# Nanobody substitutions at a YopX domain interface

Target, YopX protein domain-containing protein: MKIGTDKNGKEIKIGDVLLYRELVGTEVEDEGDEVEYEEFDHYIQVLEKDNEVIVCDLDSDEWWFLHQFSFSDYKIVSDY

Starting nanobody binder, numbered sequentially like the target: EVQLVESGGGLVQAGGSLRLSCVASGITALPAIMAWYRQPPGNERDWVATIIGGSTAYADSVKGRFTVSRDNAKNTLYLQMNSLEPEDTATYYCWDKFFDIWGQGTLVTVSS

Modelled complex:
Amino acid sequence: MKIGTDKNGKEIKIGDVLLYRELVGTEVEDEGDEVEYEEFDHYIQVLEKDNEVIVCDLDSDEWWFLHQFSFSDYKIVSDY
Amino acid sequence: EVQLVESGGGLVQAGGSLRLSCVASGITALPAIMAWYRQPPGNERDWVATIIGGSTAYADSVKGRFTVSRDNAKNTLYLQMNSLEPEDTATYYCWDKFFDIWGQGTLVTVSS
């Protein structure tokens, strides 16, 4: 079963861990509308349970069925 | 159905070694976050070690003596226990964070 591709076009396999690094900008009002950025790393793992592919959030207890999830901002990582 | 099954427990003399195995079934790949716990007779379940991907962490009481590792091809988590002490006597459990599943445990008895 094809699962999908990561943001670099690499084919995703069962067991892969993926990373989305979110940059969140906030305006600093006292400094002439200057924007500051914070990084938030979001890790998921693709698993198969009872012949269903699921996507598991590694930082919480959340999970999704494959069709509920988009990998477009994620990249496969090997050193998690 | 996802299941975890521990094995490798037994009776061993103080100073000896054992390797425990935790085989995961009902899944195609081992979850990234797993741990070992132990329950001494008549006591509460205590954390022993956690593996998060390739990173490991250990309780102070076992550091330098126990090593957790994984073999993803075999869907198996290992706990290598060296320099065993009578205080290590317990039923050992593997645990998976995401599915919150425990194995049935394997008994380790360390005699003096």

All structures here are predicted, and the binding outcomes are computed from them rather than measured.

## The three CDR loops

Trial 1. Is P31S+F98V predicted to help or harm binding?

Result: It harms predicted binding, so the starting design stays. Binder Phe98 in CDR3 originally rests against target Ile54, Cys56 and Trp63, while binder Pro31 in CDR1 grazes target Gln45 and Leu47. The variant cannot be placed reliably, and neither substitution can be singled out.

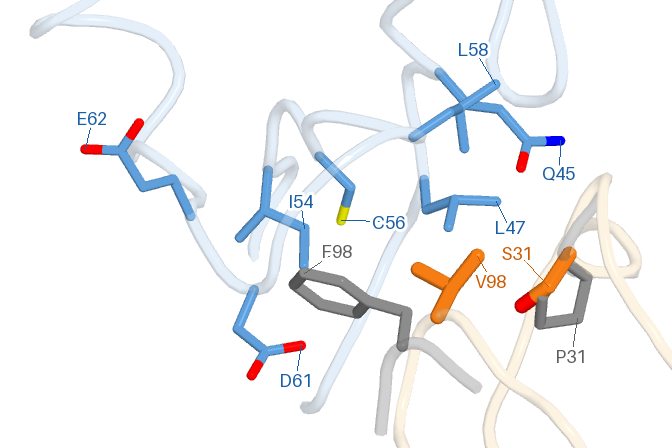
P31S+F98V near target Gln45, Leu47, Ile54 and Cys56, with old side chains gray, new ones orange and target residues blue. Only one of the repeated predictions is pictured each time, with dashes for its possible hydrogen bonds; the text counts only contacts that most of the models share.

Trial 2. Is predicted binding lower or higher after F98E+F99Q?

Result: Far lower, and the pair is dropped. Binder Phe99 originally lies against target Leu47, Lys49 and Ile54. No dependable pose emerges, but replacing both CDR3 rings with polar groups plausibly sacrifices hydrophobic packing.

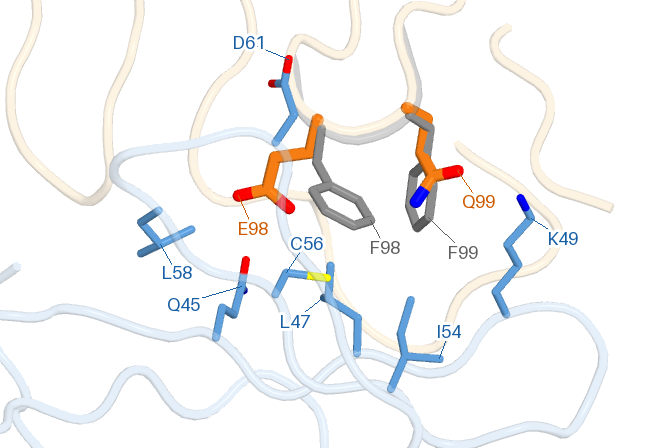
F98E+F99Q laid onto the earlier pose, near target Leu47, Lys49, Ile54 and Cys56.

Trial 3. Is A29P+I52G expected to leave the target more firmly bound?

Result: Yes, more firmly in the model, making this the best design so far. Binder Pro29 keeps alanine's contact with target Ile14 and adds Gly15 and Leu47, while binder Gly52 gives up isoleucine's packing against target Tyr80.

Binder Gly26 and Thr28 now form backbone-to-backbone hydrogen bonds with target Asp50 and Glu48 respectively, replacing Thr28's earlier contacts. Proline may stiffen CDR1 into a suitable shape, although neither substitution is tested alone.

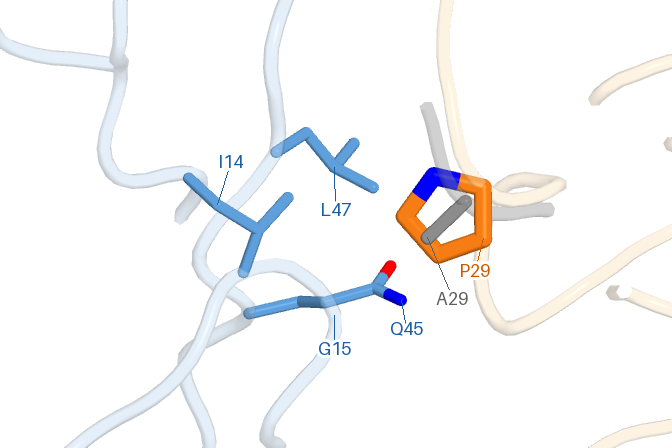
A29P beside target Ile14, Gly15, Gln45 and Leu47.

## CDR1 and the CDR3 side chains

Trial 4. How would predicted binding shift with P31A+F99Y?

Result: It would likely weaken greatly, so neither is kept. Binder Pro31 brushes target Gln45 and Leu47 beforehand, and binder Phe99 meets target Lys49 and Ile54. A looser loop or an added hydroxyl could be costly, but the variant's pose is too uncertain to tell.

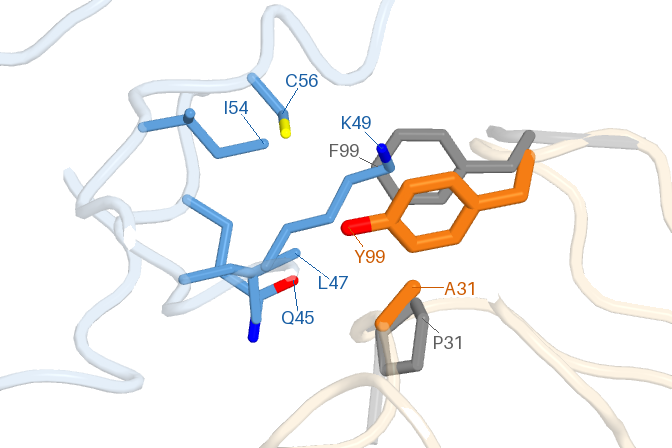
P31A+F99Y laid onto the earlier pose, near target Gln45, Leu47, Lys49 and Ile54.

Trial 5. Does the T28M variant hold the target more tightly?

Result: Seemingly not; its predicted grip stays similar, and binder Thr28 remains. Methionine loses threonine's packing against target Glu48 but preserves the backbone hydrogen bond, suggesting that this packing matters little.

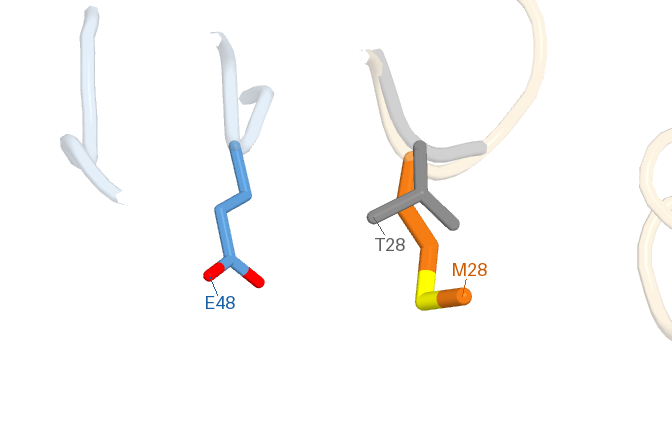
T28M beside target Glu48.

Trial 6. Is the A32Q+F99E variant predicted to hold on as well as the best design so far?

Result: No, much less well, and it is discarded. Binder Ala32 sits against target Leu58 and Tyr80, its backbone bonded to target Gln45. Glutamine might crowd that spot, and glutamate might poorly replace binder Phe99 beside target Ile54, but there is no reliable pose to check.

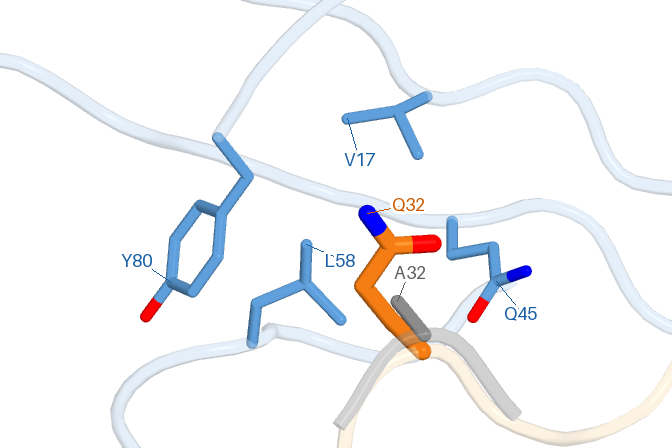
A32Q among target Val17, Gln45, Leu58 and Tyr80.

Trial 7. Does T28K+F99L help or harm modelled binding?

Result: It harms it, and the pair is not kept. Binder Lys28 retains threonine's contacts with target Glu48. Binder Leu99 still meets target Lys49 but no longer reaches Ile54, which suggests, without isolating it, a cost from losing the ring.

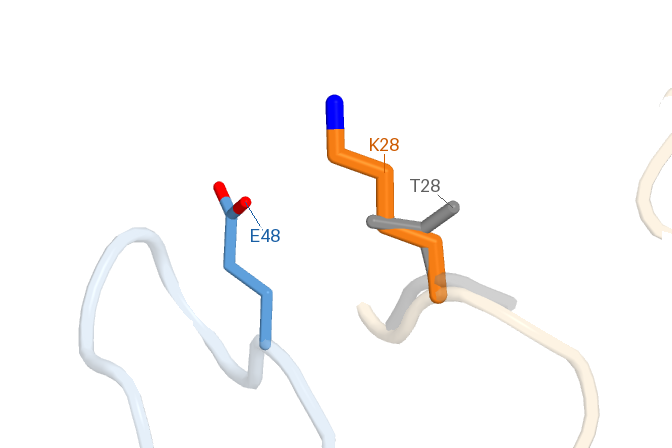
T28K beside target Glu48.

Trial 8. Is computed binding lower or higher after P31F+F98H?

Result: Far lower, so both are dropped. Binder Phe98 lies across target Cys56, Asp57, Asp61, Glu62 and Trp63. Histidine is more polar, while phenylalanine adds bulk where binder Pro31 skims target Gln45 and Leu47. Without a trustworthy pose, the cause stays open.

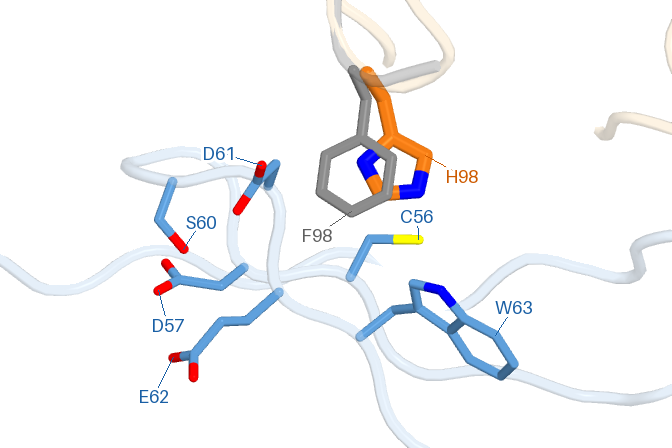
F98H laid onto the earlier pose, near target Cys56, Asp61, Glu62 and Trp63.

Trial 9. Would F98M leave the target more firmly bound than the best design so far does?

Result: Yes, more firmly by prediction, and it is carried forward. Binder Met98 keeps packing against target Cys56 and Asp61, and binder Phe99 now reaches Cys56 too. Methionine touches less of the target than the ring did, but its flexible hydrophobic chain may let both residues settle better.

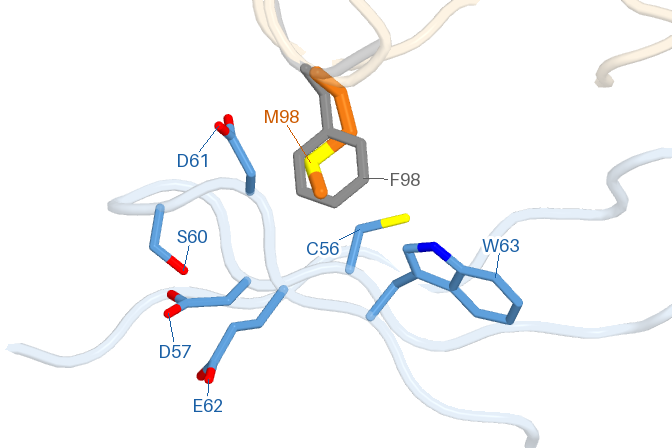
F98M near target Cys56, Asp61, Glu62 and Trp63.

## CDR2 and the other binding loops

Trial 10. How would modelled binding shift if the binder took on G53I+G54R?

Result: It would probably strengthen, and both join the best design so far. The binder's glycines only skim target Asp79 and Tyr80. Binder Ile53 now nestles against target Val17, Tyr43 and Leu58, a hydrophobic patch suited to its branched chain. Binder Arg54 merely brushes target Val77, Ser78 and Asp79, though this trial cannot separate their contributions.

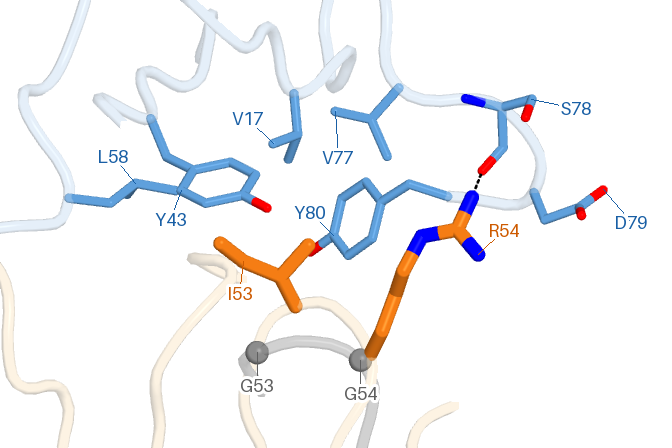
G53I+G54R near target Val17, Tyr43, Leu58, Asp79 and Tyr80.

Trial 11. Does the G26Y+L30E variant grip the target more tightly?

Result: Seemingly not; its predicted grip loosens sharply, and it is set aside. Binder Gly26 and Leu30 use their backbones to hydrogen-bond with target Asp50 and Gln45 respectively. The variant has no dependable pose, but added bulk or charge may disturb that loop geometry.

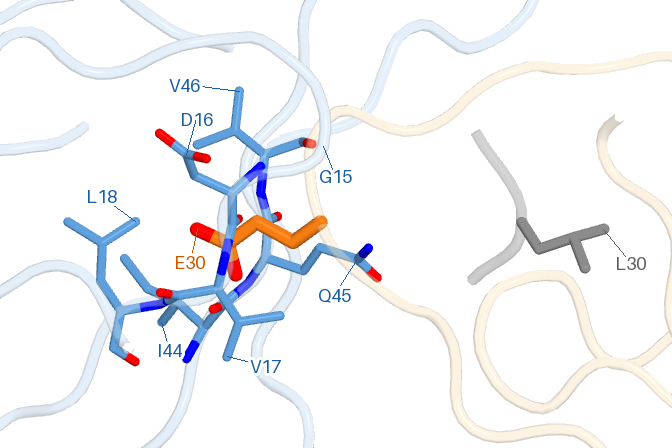
L30E laid onto the earlier pose, near target Gly15, Asp16, Val17 and Gln45.

Trial 12. Is the T28I+P29S variant expected to hold on as well as before?

Result: No, far less well, so neither is kept. Binder Ile28 touches target Ile14 and Glu48 but lacks threonine's backbone bond to Glu48. Binder Ser29 hydrogen-bonds to target Ile14 yet loses proline's contacts with Gly15 and Leu47. Binder Glu1, Val2 and Gly26 also lose contacts, suggesting that this edge of the interface loosens.

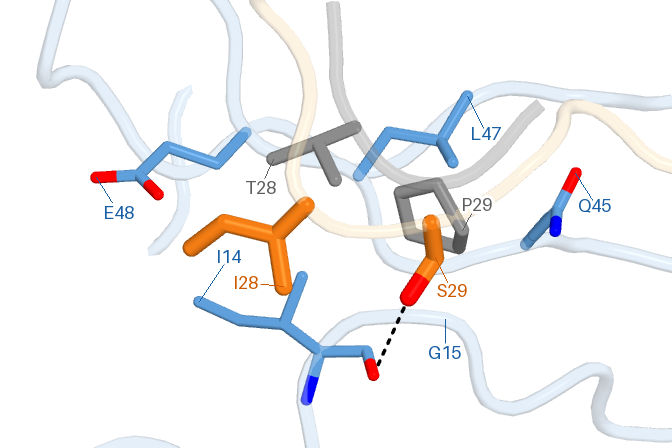
T28I+P29S beside target Ile14, Gly15, Leu47 and Glu48.

Trial 13. Does R54H+K97R help or harm predicted binding?

Result: Neither, really, and the best design so far stands. Binder His54, like arginine, makes only glancing contact. Binder Arg97 in CDR3 hydrogen-bonds to the backbone of target Ser60, which lysine only grazed, but the new bond brings no evident net benefit.

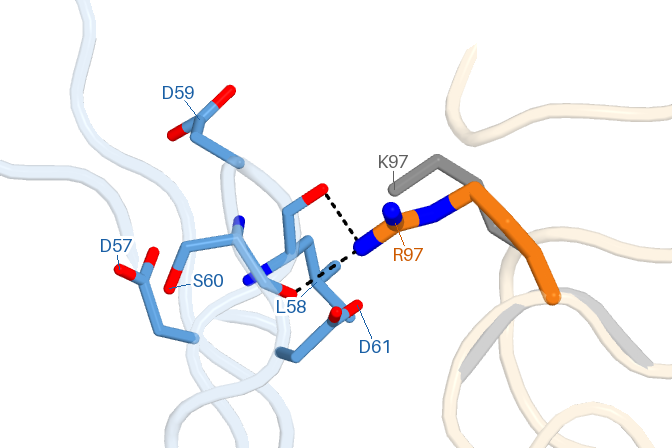
K97R near target Asp59, Ser60 and Asp61.

## CDR1 and CDR2

Trial 14. Is modelled binding lower or higher after P29A+I53G?

Result: Far lower, and the pair is dropped. Binder Ala29 retains only target Ile14 among proline's partners, and binder Glu1, Val2 and Gly26 again lose contacts. Binder Gly53 leaves the hydrophobic patch and just grazes target Tyr80. Either loss could contribute.

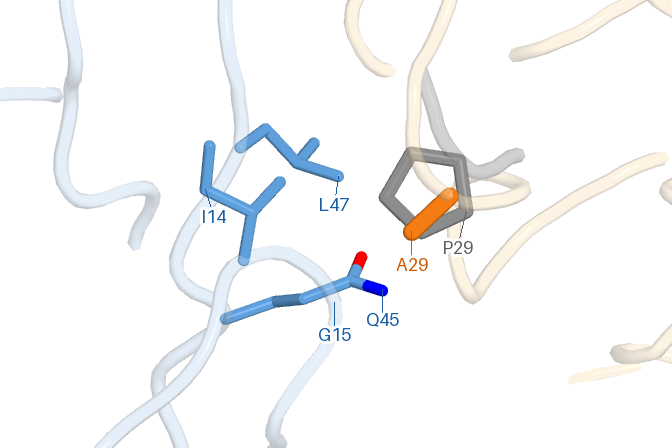
P29A beside target Ile14, Gly15, Gln45 and Leu47.

Trial 15. Is I53G alone predicted to leave the target more firmly bound?

Result: No, far less firmly, so binder Ile53 stays. Packing against target Val17, Tyr43 and Leu58 disappears, as does binder Leu30's bond to target Gln45. New contacts from binder Arg54 to target Asp79 and Tyr80 do not compensate. This isolates the importance of isoleucine, probably through its covering of the patch.

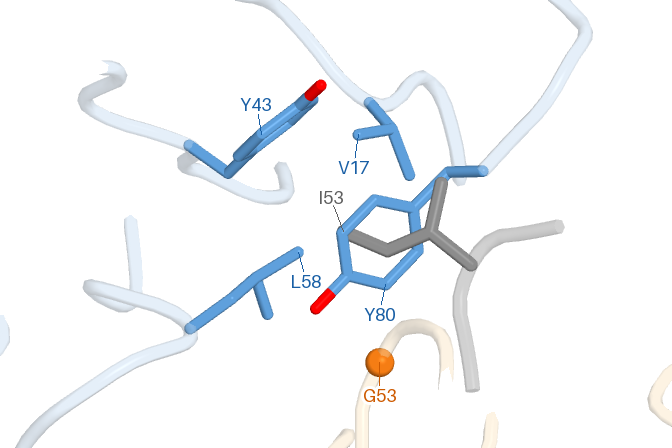
I53G near target Val17, Tyr43, Leu58 and Tyr80.

Trial 16. How would computed binding shift with P31G+I53G?

Result: It would likely weaken greatly, and neither is kept. The pose shifts, and binder Gly31 only brushes target Leu47, where proline packed. Binder Gly53 trades the hydrophobic patch for a backbone bond to target Tyr80. Since I53G alone is already very costly, the share of P31G is unclear.

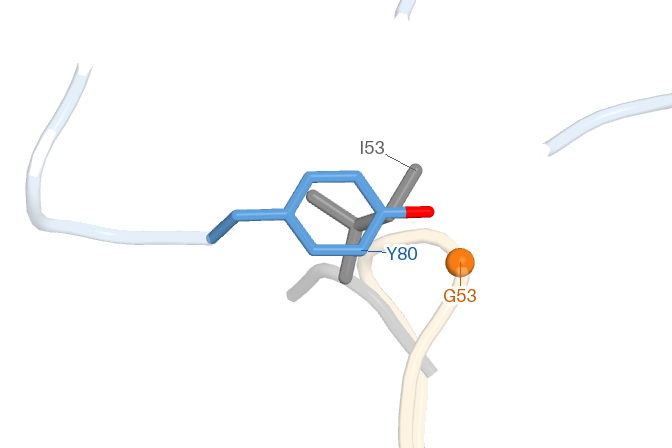
I53G near target Tyr80, with the old binder laid onto the new pose.

Trial 17. Does the A32L+R54F variant hold the target more tightly?

Result: Seemingly not; its predicted grip loosens greatly, and it is discarded. Binder Leu32 keeps alanine's contacts and adds target Val17 and Leu58, while binder Phe54 replaces arginine's glancing contacts with packing against target Tyr43. Binder Met98 loses target Glu62 and Trp63, but the contacts do not readily explain so large a decline.

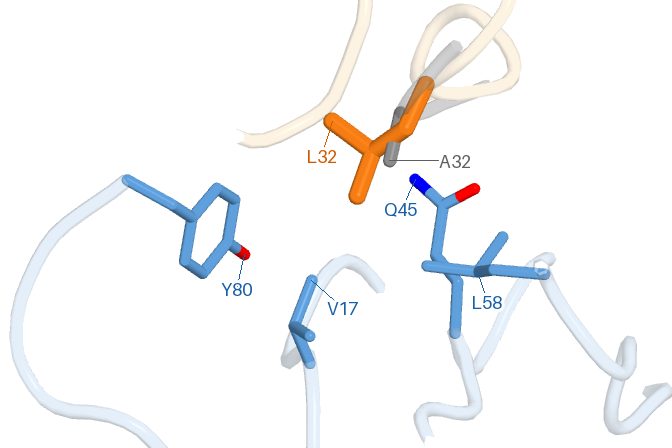
A32L among target Val17, Gln45, Leu58 and Tyr80.

## The whole interface

The best design overall carries A29P+I52G+G53I+G54R+F98M: EVQLVESGGGLVQAGGSLRLSCVASGITPLPAIMAWYRQPPGNERDWVATIGIRSTAYADSVKGRFTVSRDNAKNTLYLQMNSLEPEDTATYYCWDKMFDIWGQGTLVTVSS

Its predicted binding is far better than the starting design's, with moderate confidence in the modelled interface.

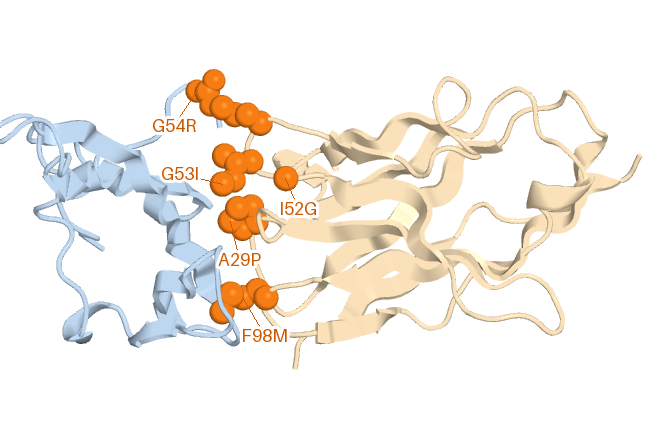
The final complex, with the target pale blue, the binder pale orange and side chains that differ from the start as orange spheres.

The predictions favor hydrophobic side chains at specific sites. Single substitutions support binder Ile53 against target Val17, Tyr43 and Leu58, and flexible binder Met98 beside target Cys56. Paired substitutions suggest keeping the binder's rigid Pro29 against target Ile14, Gly15 and Leu47, and its aromatic Phe99 against target Lys49, Ile54 and Cys56.

They also favor a CDR1 whose backbone bonds to target Gln45, Glu48 and Asp50, with binder Gly26, Leu30, Pro31 and a small Ala32 retained, though these are only changed in pairs. Binder positions 28, 54 and 97 tolerate some variation. The predictions argue against glycine at 53 and, less directly, against polar replacements at 98 and 99 or extra bulk at 26, 31 and 32.